# Designing a minibinder against the copper chaperone PCu(A)C

A phenylalanine sits on a loop of the copper chaperone PCu(A)C from *Nevskia*, with side chains from an 80-residue, three-helix minibinder gathered around it. It belongs to a broad site that also takes in neighboring strands and the target's N-terminal stretch. All the structures here are models, and every effect on binding is predicted from their interfaces rather than measured.

Target sequence, possibly one domain of the protein: MPSRLTAACLAFATLLPFAASAHDYTTGKMKVLHPWTDPTPAGTASAPLRLRIVEIQADDRLLAAETPVAARIEVIPAAGDAEPGIALINGQDLKLGDEDARGGARLRLHGINTQLFFGREYPLNLHFAKAGMVEAGLIISDPE

Starting design: SVREIIDGYREIADLLEEVFDSGEFLGFTSKDFELLDEVAHGMVAVLNDPEIGFTEEQREEYIEVMRKFMRLFLEMMRRN

Here is the predicted structure of the unmutated complex.
Amino acid sequence: MPSRLTAACLAFATLLPFAASAHDYTTGKMKVLHPWTDPTPAGTASAPLRLRIVEIQADDRLLAAETPVAARIEVIPAAGDAEPGIALINGQDLKLGDEDARGGARLRLHGINTQLFFGREYPLNLHFAKAGMVEAGLIISDPE
Amino acid sequence: SVREIIDGYREIADLLEEVFDSGEFLGFTSKDFELLDEVAHGMVAVLNDPEIGFTEEQREEYIEVMRKFMRLFLEMMRRN
Repeated sequence: MPSRLTAACLAFATLLPFAASAHDYTTGKMKVLHPWTDPTPAGTASAPLRLRIVEIQADDRLLAAETPVAARIEVIPAAGDAEPGIALINGQDLKLGDEDARGGARLRLHGINTQLFFGREYPLNLHFAKAGMVEAGLIISDPE
Repeated sequence: SVREIIDGYREIADLLEEVFDSGEFLGFTSKDFELLDEVAHGMVAVLNDPEIGFTEEQREEYIEVMRKFMRLFLEMMRRN
């Protein structure tokens, strides 16, 4: 990353009153970066859930997820994967989304029960076979 | 001050736009994205902090800066 951008980011990550408490969701075996979905008008029932997992230090599997803003989260395994959930591979980042999902693995919110406004963050729990439950945040962001 | 917060995040969003347009983000590491994610969480925390004394005009300006950053950051994560 260019040094001017790095310096600006570090200044804001370290100087704002919330910088020390605002950080990635980690268990010491991985870091879950920025789970997000689009803003939804009232009545939208379903939306993709996108995220990136980095610094994966042991093989694991994402088995389930839940959030209070949806009735359920569907965990869609990669095509050809015979085991439940989505594989995490030691030393290999995982991207879950429409275009970059490994073998079509992805997450989908169903039964969205509230209007999702840009800039809000809601609880999101991720359940891994080995790491257990990881508490994260679902951020409402508008890519368009 | 609120002005300094808005101007600082705008500078970050403008620099990020340069990186996006050049394609340099394709060489970003997980640590680069971790730092950008920390910035994103800071922006969310500031927006939702009742003690930050945004005027309505400042809040609208802040949200526009935040939208610009988030669009670039999320697209970089998708394409990288």

A script chooses the substitutions. Each variant is built on the running best and compared with it, beginning with the starting design.

## Variant 1: Glu34 to His

Glu34, on binder helix 2, touches the target's Leu33 and Val54 and forms a salt bridge with its Lys31, but also lies near its negatively charged Glu55. Histidine is predicted to leave the complex about as stable, so the running best stands. His34 still touches target Lys31 and Leu33. Losing the salt bridge may roughly cancel the relief from repulsion.

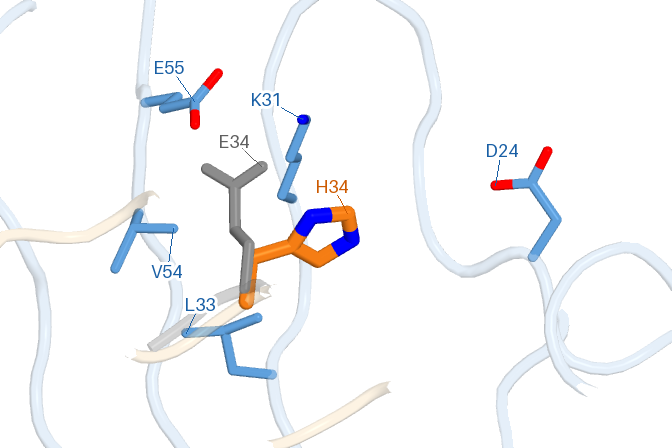
Glu34 to His near target Lys31, Leu33, Val54 and Glu55, with the old side chain gray, the new one orange and target residues blue. The close-ups each come from a single predicted structure, whose polar contacts are dashed; a bond that most other predictions lack is treated as absent in the text.

## Variant 2: Asp49 to Asn

In the binder loop after helix 2, Asp49 only grazes target Phe18. Removing its charge makes no real difference to predicted stability, and Asp49 stays. The asparagine has no consistent partner, suggesting that this position contributes little.

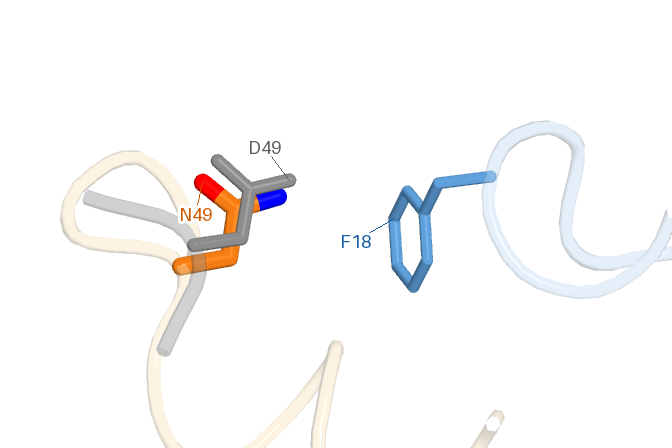
Asp49 to Asn beside target Phe18.

## Variant 3: Lys31 to Arg

The binder's own Lys31, early in helix 2, forms a salt bridge with target Glu55. Arginine is predicted neither to stabilize nor to destabilize the complex, and is not kept. It makes no lasting target contact, while binder Ser30 gains a hydrogen bond to target Asp93. The original bridge appears dispensable, as solvent-exposed ones often are.

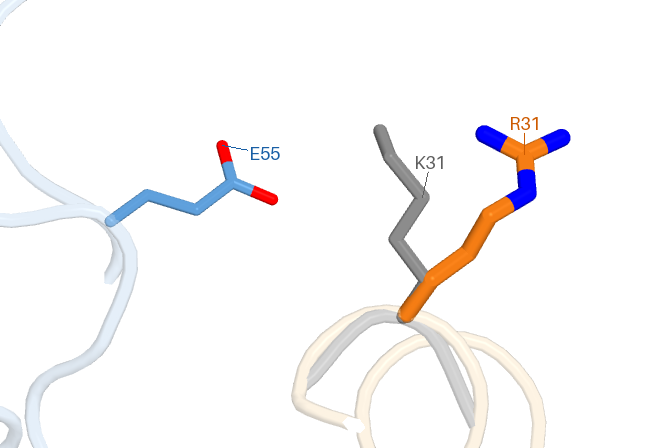
Binder Lys31 to Arg beside target Glu55.

## Variant 4: Arg79 to Lys

At the end of binder helix 3, Arg79 brushes target Lys95. With lysine, predicted stability is essentially unchanged, so arginine remains. The new side chain finds no steady partner, which fits a position at the fringe of the interface.

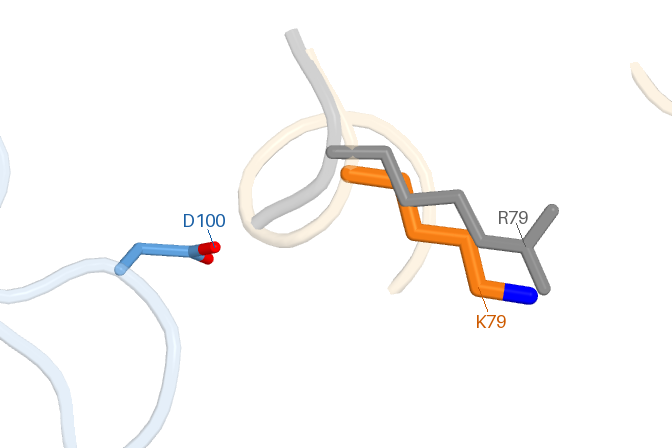
Arg79 to Lys, shown with target Asp100.

## Variant 5: Phe33 to Arg

Phe33, on binder helix 2, rests against target Arg52. Arginine here is predicted to destabilize the complex, and the running best keeps Phe33. Arg33 forms a salt bridge with target Asp93, but binder Glu24 and Phe28 lose touch with target Pro2, and binder Ser30 with target Val54. The new charge pair probably does not repay the disturbed packing.

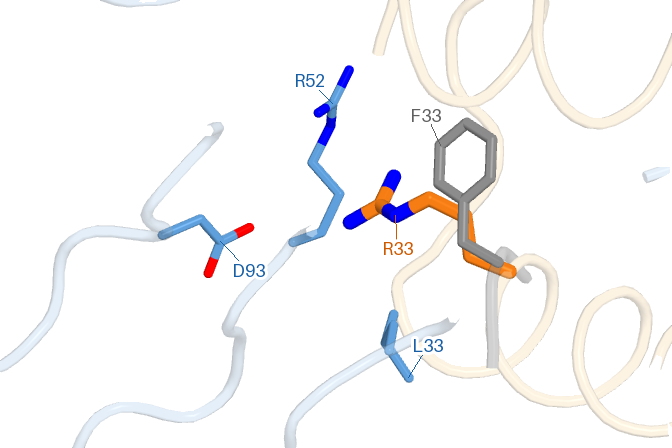
Phe33 to Arg among target Leu33, Arg52 and Asp93.

## Variant 6: Asn48 to Lys

Asn48, at the far end of binder helix 2, hydrogen bonds to the backbone of target Gly119. The change to lysine is predicted to be roughly neutral and is set aside. Lys48 only skims target Glu121, and binder His41 and Val44 leave target Ile139. A new salt bridge between binder Arg71 and target Asp142 may offset the losses.

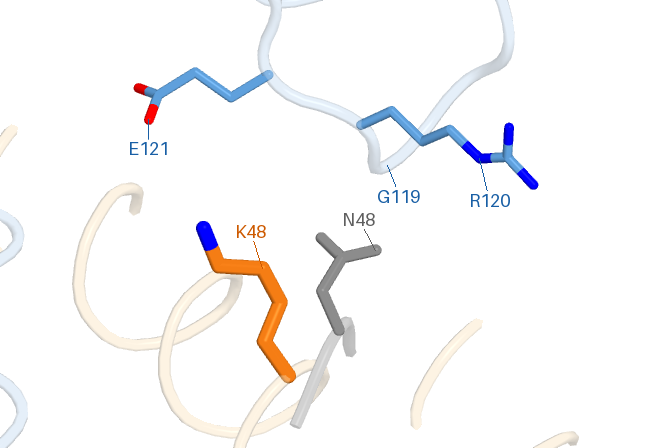
Asn48 to Lys near target Gly119, Arg120 and Glu121.

## Variant 7: Met66 to Leu

Met66, on binder helix 3, lies against Phe118, the target's loop phenylalanine. Leucine is predicted to stabilize the complex, and this variant becomes the running best.

Leu66 touches the same ring. Elsewhere, binder His41 gains a hydrogen bond to target Glu121, while binder Phe33 and Asn80 lose target Arg52. These contacts do not fully explain the gain. Leucine is less flexible than methionine and favors helices, so it may offer Phe118 a firmer hydrophobic seat.

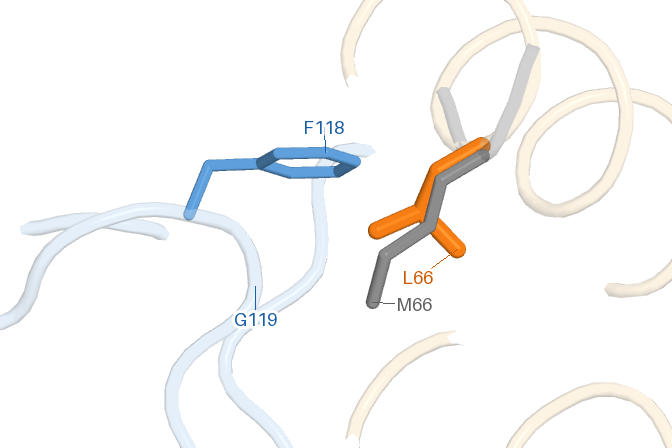
Met66 to Leu beside target Phe118 and Gly119.

## Variant 8: Glu38 to Asp

Midway along binder helix 2, Glu38 contacts target His23. Shortening it to aspartate leaves predicted stability about level, and Glu38 is retained. Asp38 keeps the contact and adds a hydrogen bond to His23. That bond may be worth little where water can compete for it.

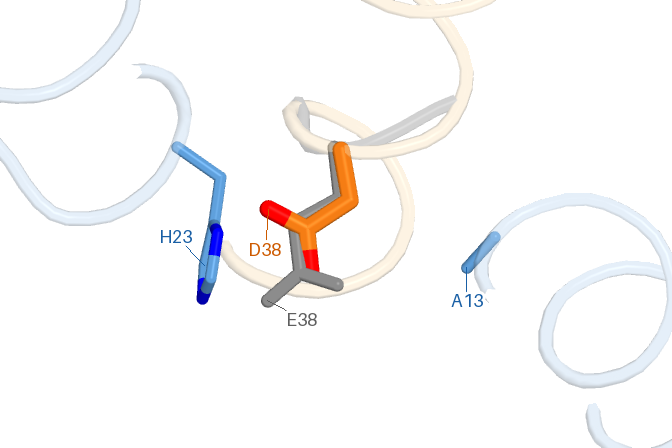
Glu38 to Asp near target Ala13 and His23.

## Variant 9: His41 to Trp

In the running best, His41 on helix 2 touches target His23, Tyr25 and Ile139 and hydrogen bonds to target Glu121. The models predict that tryptophan stabilizes the complex, so it joins Leu66 in the new running best.

Trp41 gives up the hydrogen bond and Tyr25, and spreads across His23, Glu121, Gly137 and Ile139. Glycine has no side chain, which leaves room for a broad ring to settle on the strand. The extra buried surface probably outweighs the lost polar bond.

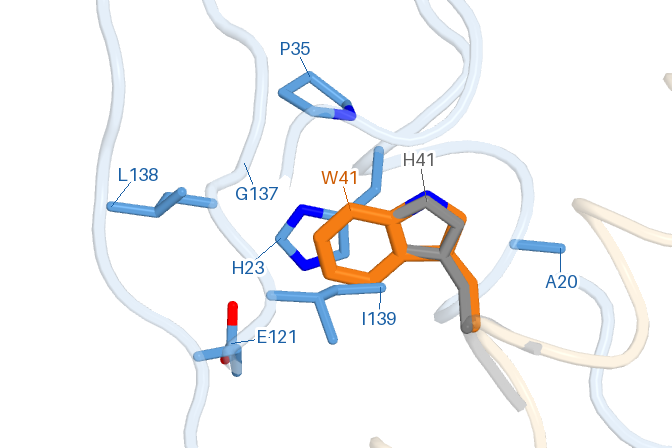
His41 to Trp among target His23, Glu121, Gly137 and Ile139.

## Variant 10: Glu38 to Asn

Binder Glu38 now lies near target Asp24, which carries the same charge. A neutral asparagine has no appreciable effect on predicted stability, leaving the running best as it is. Asn38 makes only glancing contact with target Ala20. With glutamate, aspartate and asparagine faring alike, neither charge nor length seems to matter much here.

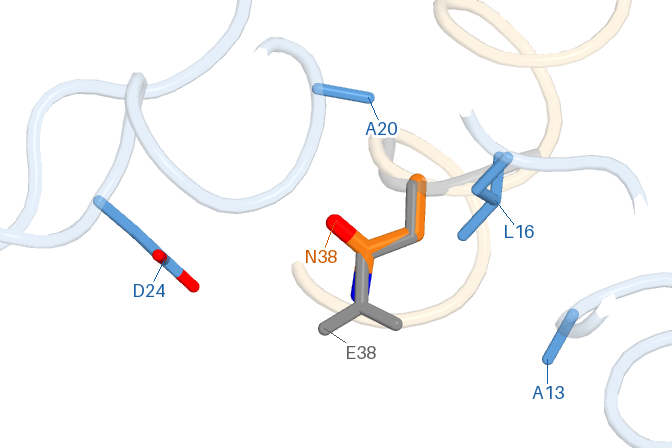
Glu38 to Asn near target Ala20 and Asp24.

## Variant 11: Asp37 to Thr

Asp37, on binder helix 2, touches target Leu33 and hydrogen bonds to both the backbone and side chain of target His34, despite the nearby negative charge of target Asp24. Threonine is predicted to destabilize the complex severely and is discarded.

Thr37 still touches His34, but the hydrogen bonds and the Leu33 contact are gone. The carboxylate likely acts as a precise anchor, worth far more than any repulsion from Asp24. Threonine's branched side chain also suits helices poorly.

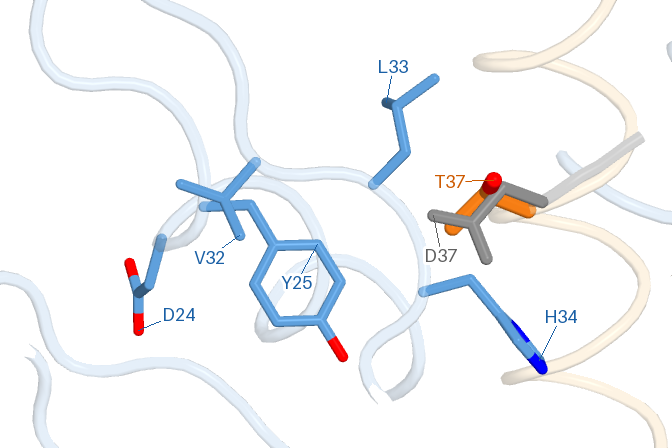
Asp37 to Thr near target Asp24, Leu33 and His34.

## Variant 12: Trp41 to Met

Binder Trp41 covers target His23, Glu121, Gly137 and Ile139. Swapping it for methionine is predicted to destabilize the complex sharply, so tryptophan stays. Met41 holds on to His23 and Ile139 alone, and binder Val44 also loses Glu121. Since tryptophan beats both histidine and methionine, the patch seems to reward a large, flat surface rather than hydrophobicity alone.

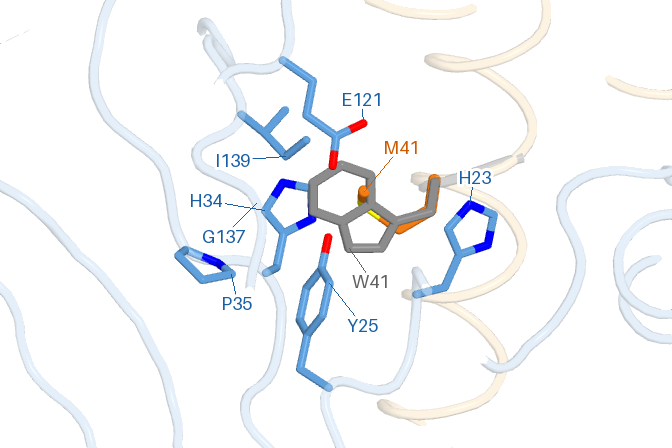
Trp41 to Met among target His23, Glu121, Gly137 and Ile139.

## Variant 13: Asp32 to Met

Near the start of binder helix 2, Asp32 contacts target Met1. With methionine in its place, the predicted destabilization is large, and Asp32 is kept. The models settle on no reliable arrangement of the complex, so contacts cannot explain the result. One possibility is that aspartate supports the start of the helix, where negative charge is generally favorable.

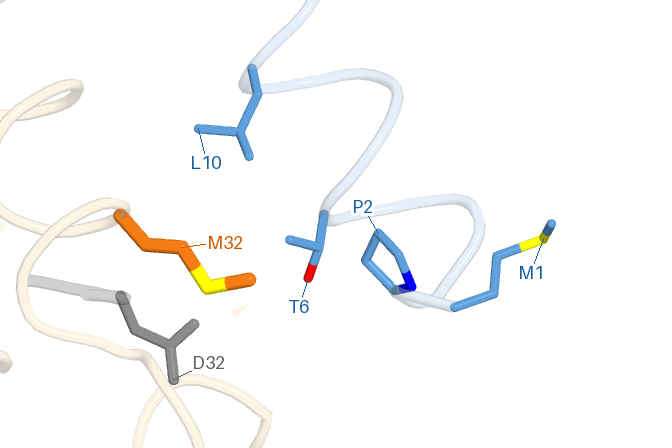
Asp32 to Met near target Met1, Pro2, Thr6 and Leu10.

## Variant 14: Leu66 to Phe

Binder Leu66 sits against target Phe118. Phenylalanine is predicted to leave the complex much less stable, and leucine remains. Phe66 reaches both Phe118 and Gly119, but binder Met70 loses its contact with Phe118. The ring probably crowds a space that methionine tolerates and leucine fits better.

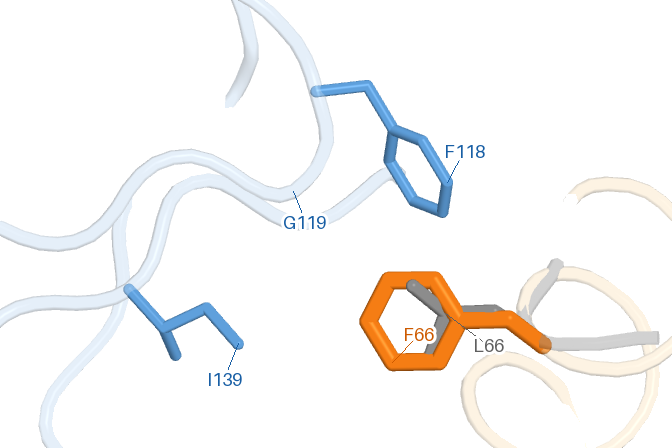
Leu66 to Phe near target Phe118, Gly119 and Ile139.

## Variant 15: Met70 to Arg

A turn further along binder helix 3, Met70 spans target His34 and Phe118. Prediction has arginine strongly destabilizing the complex, so the running best is unchanged. No trustworthy binding geometry emerges to show why, but burying a charge between these rings would plausibly be costly.

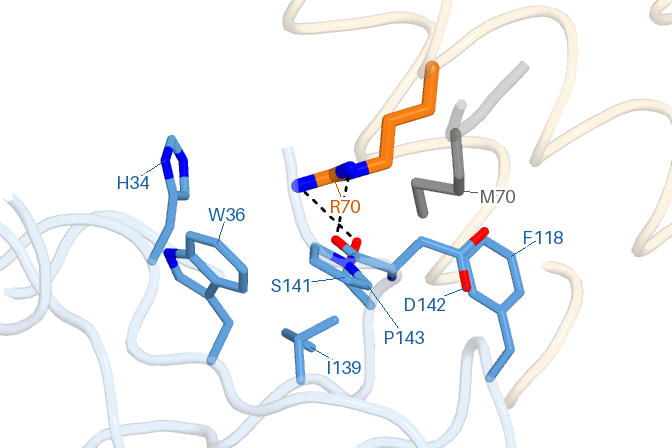
Met70 to Arg near target His34, Trp36 and Phe118.

## Variant 16: Leu47 to Glu

Leu47, late in binder helix 2, leans on target Gly119. Glutamate is predicted to destabilize the complex greatly and is not adopted. Glu47 hardly reaches Gly119, binder Ile63 loses target Phe118, and binder Val44 loses target Glu121. A charge here likely unsettles the hydrophobic cluster around this target loop.

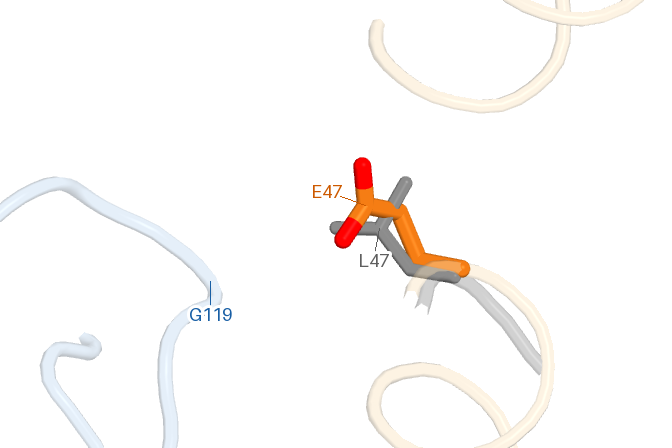
Leu47 to Glu beside target Gly119.

## What this target wants from a binder

The best design overall is variant 9, which carries Met66 to Leu and His41 to Trp. It is predicted to form a far more stable complex than the starting design, and its interface is modelled with confidence.

Final design: SVREIIDGYREIADLLEEVFDSGEFLGFTSKDFELLDEVAWGMVAVLNDPEIGFTEEQREEYIEVLRKFMRLFLEMMRRN

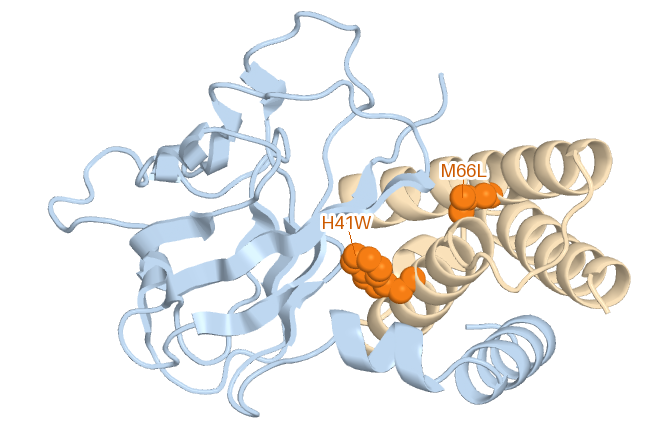
The final complex, with the target pale blue, the binder pale orange and the side chains that differ from the start as orange spheres.

The predictions favor nonpolar, aliphatic side chains around target Phe118 and Gly119: leucine at binder positions 47 and 66, and methionine at 70. They favor a broad tryptophan at 41, lying over target Gly137 and Ile139, and aspartate at 37 to hydrogen bond with target His34. Binder Asp32 and Phe33 are also worth keeping, though the reasons are less clear. Binder Tyr9, Ile12, Leu15 and Leu35 contact the target's N-terminal helix, but their importance is untested.

Binder positions 31, 34, 38, 48, 49 and 79 tolerate the polar substitutions tried, without predicted gain. The changes to avoid are a charge at 47 or 70, an aromatic ring at 66, a smaller side chain at 41, and trading Asp37's hydrogen bonds for relief from repulsion.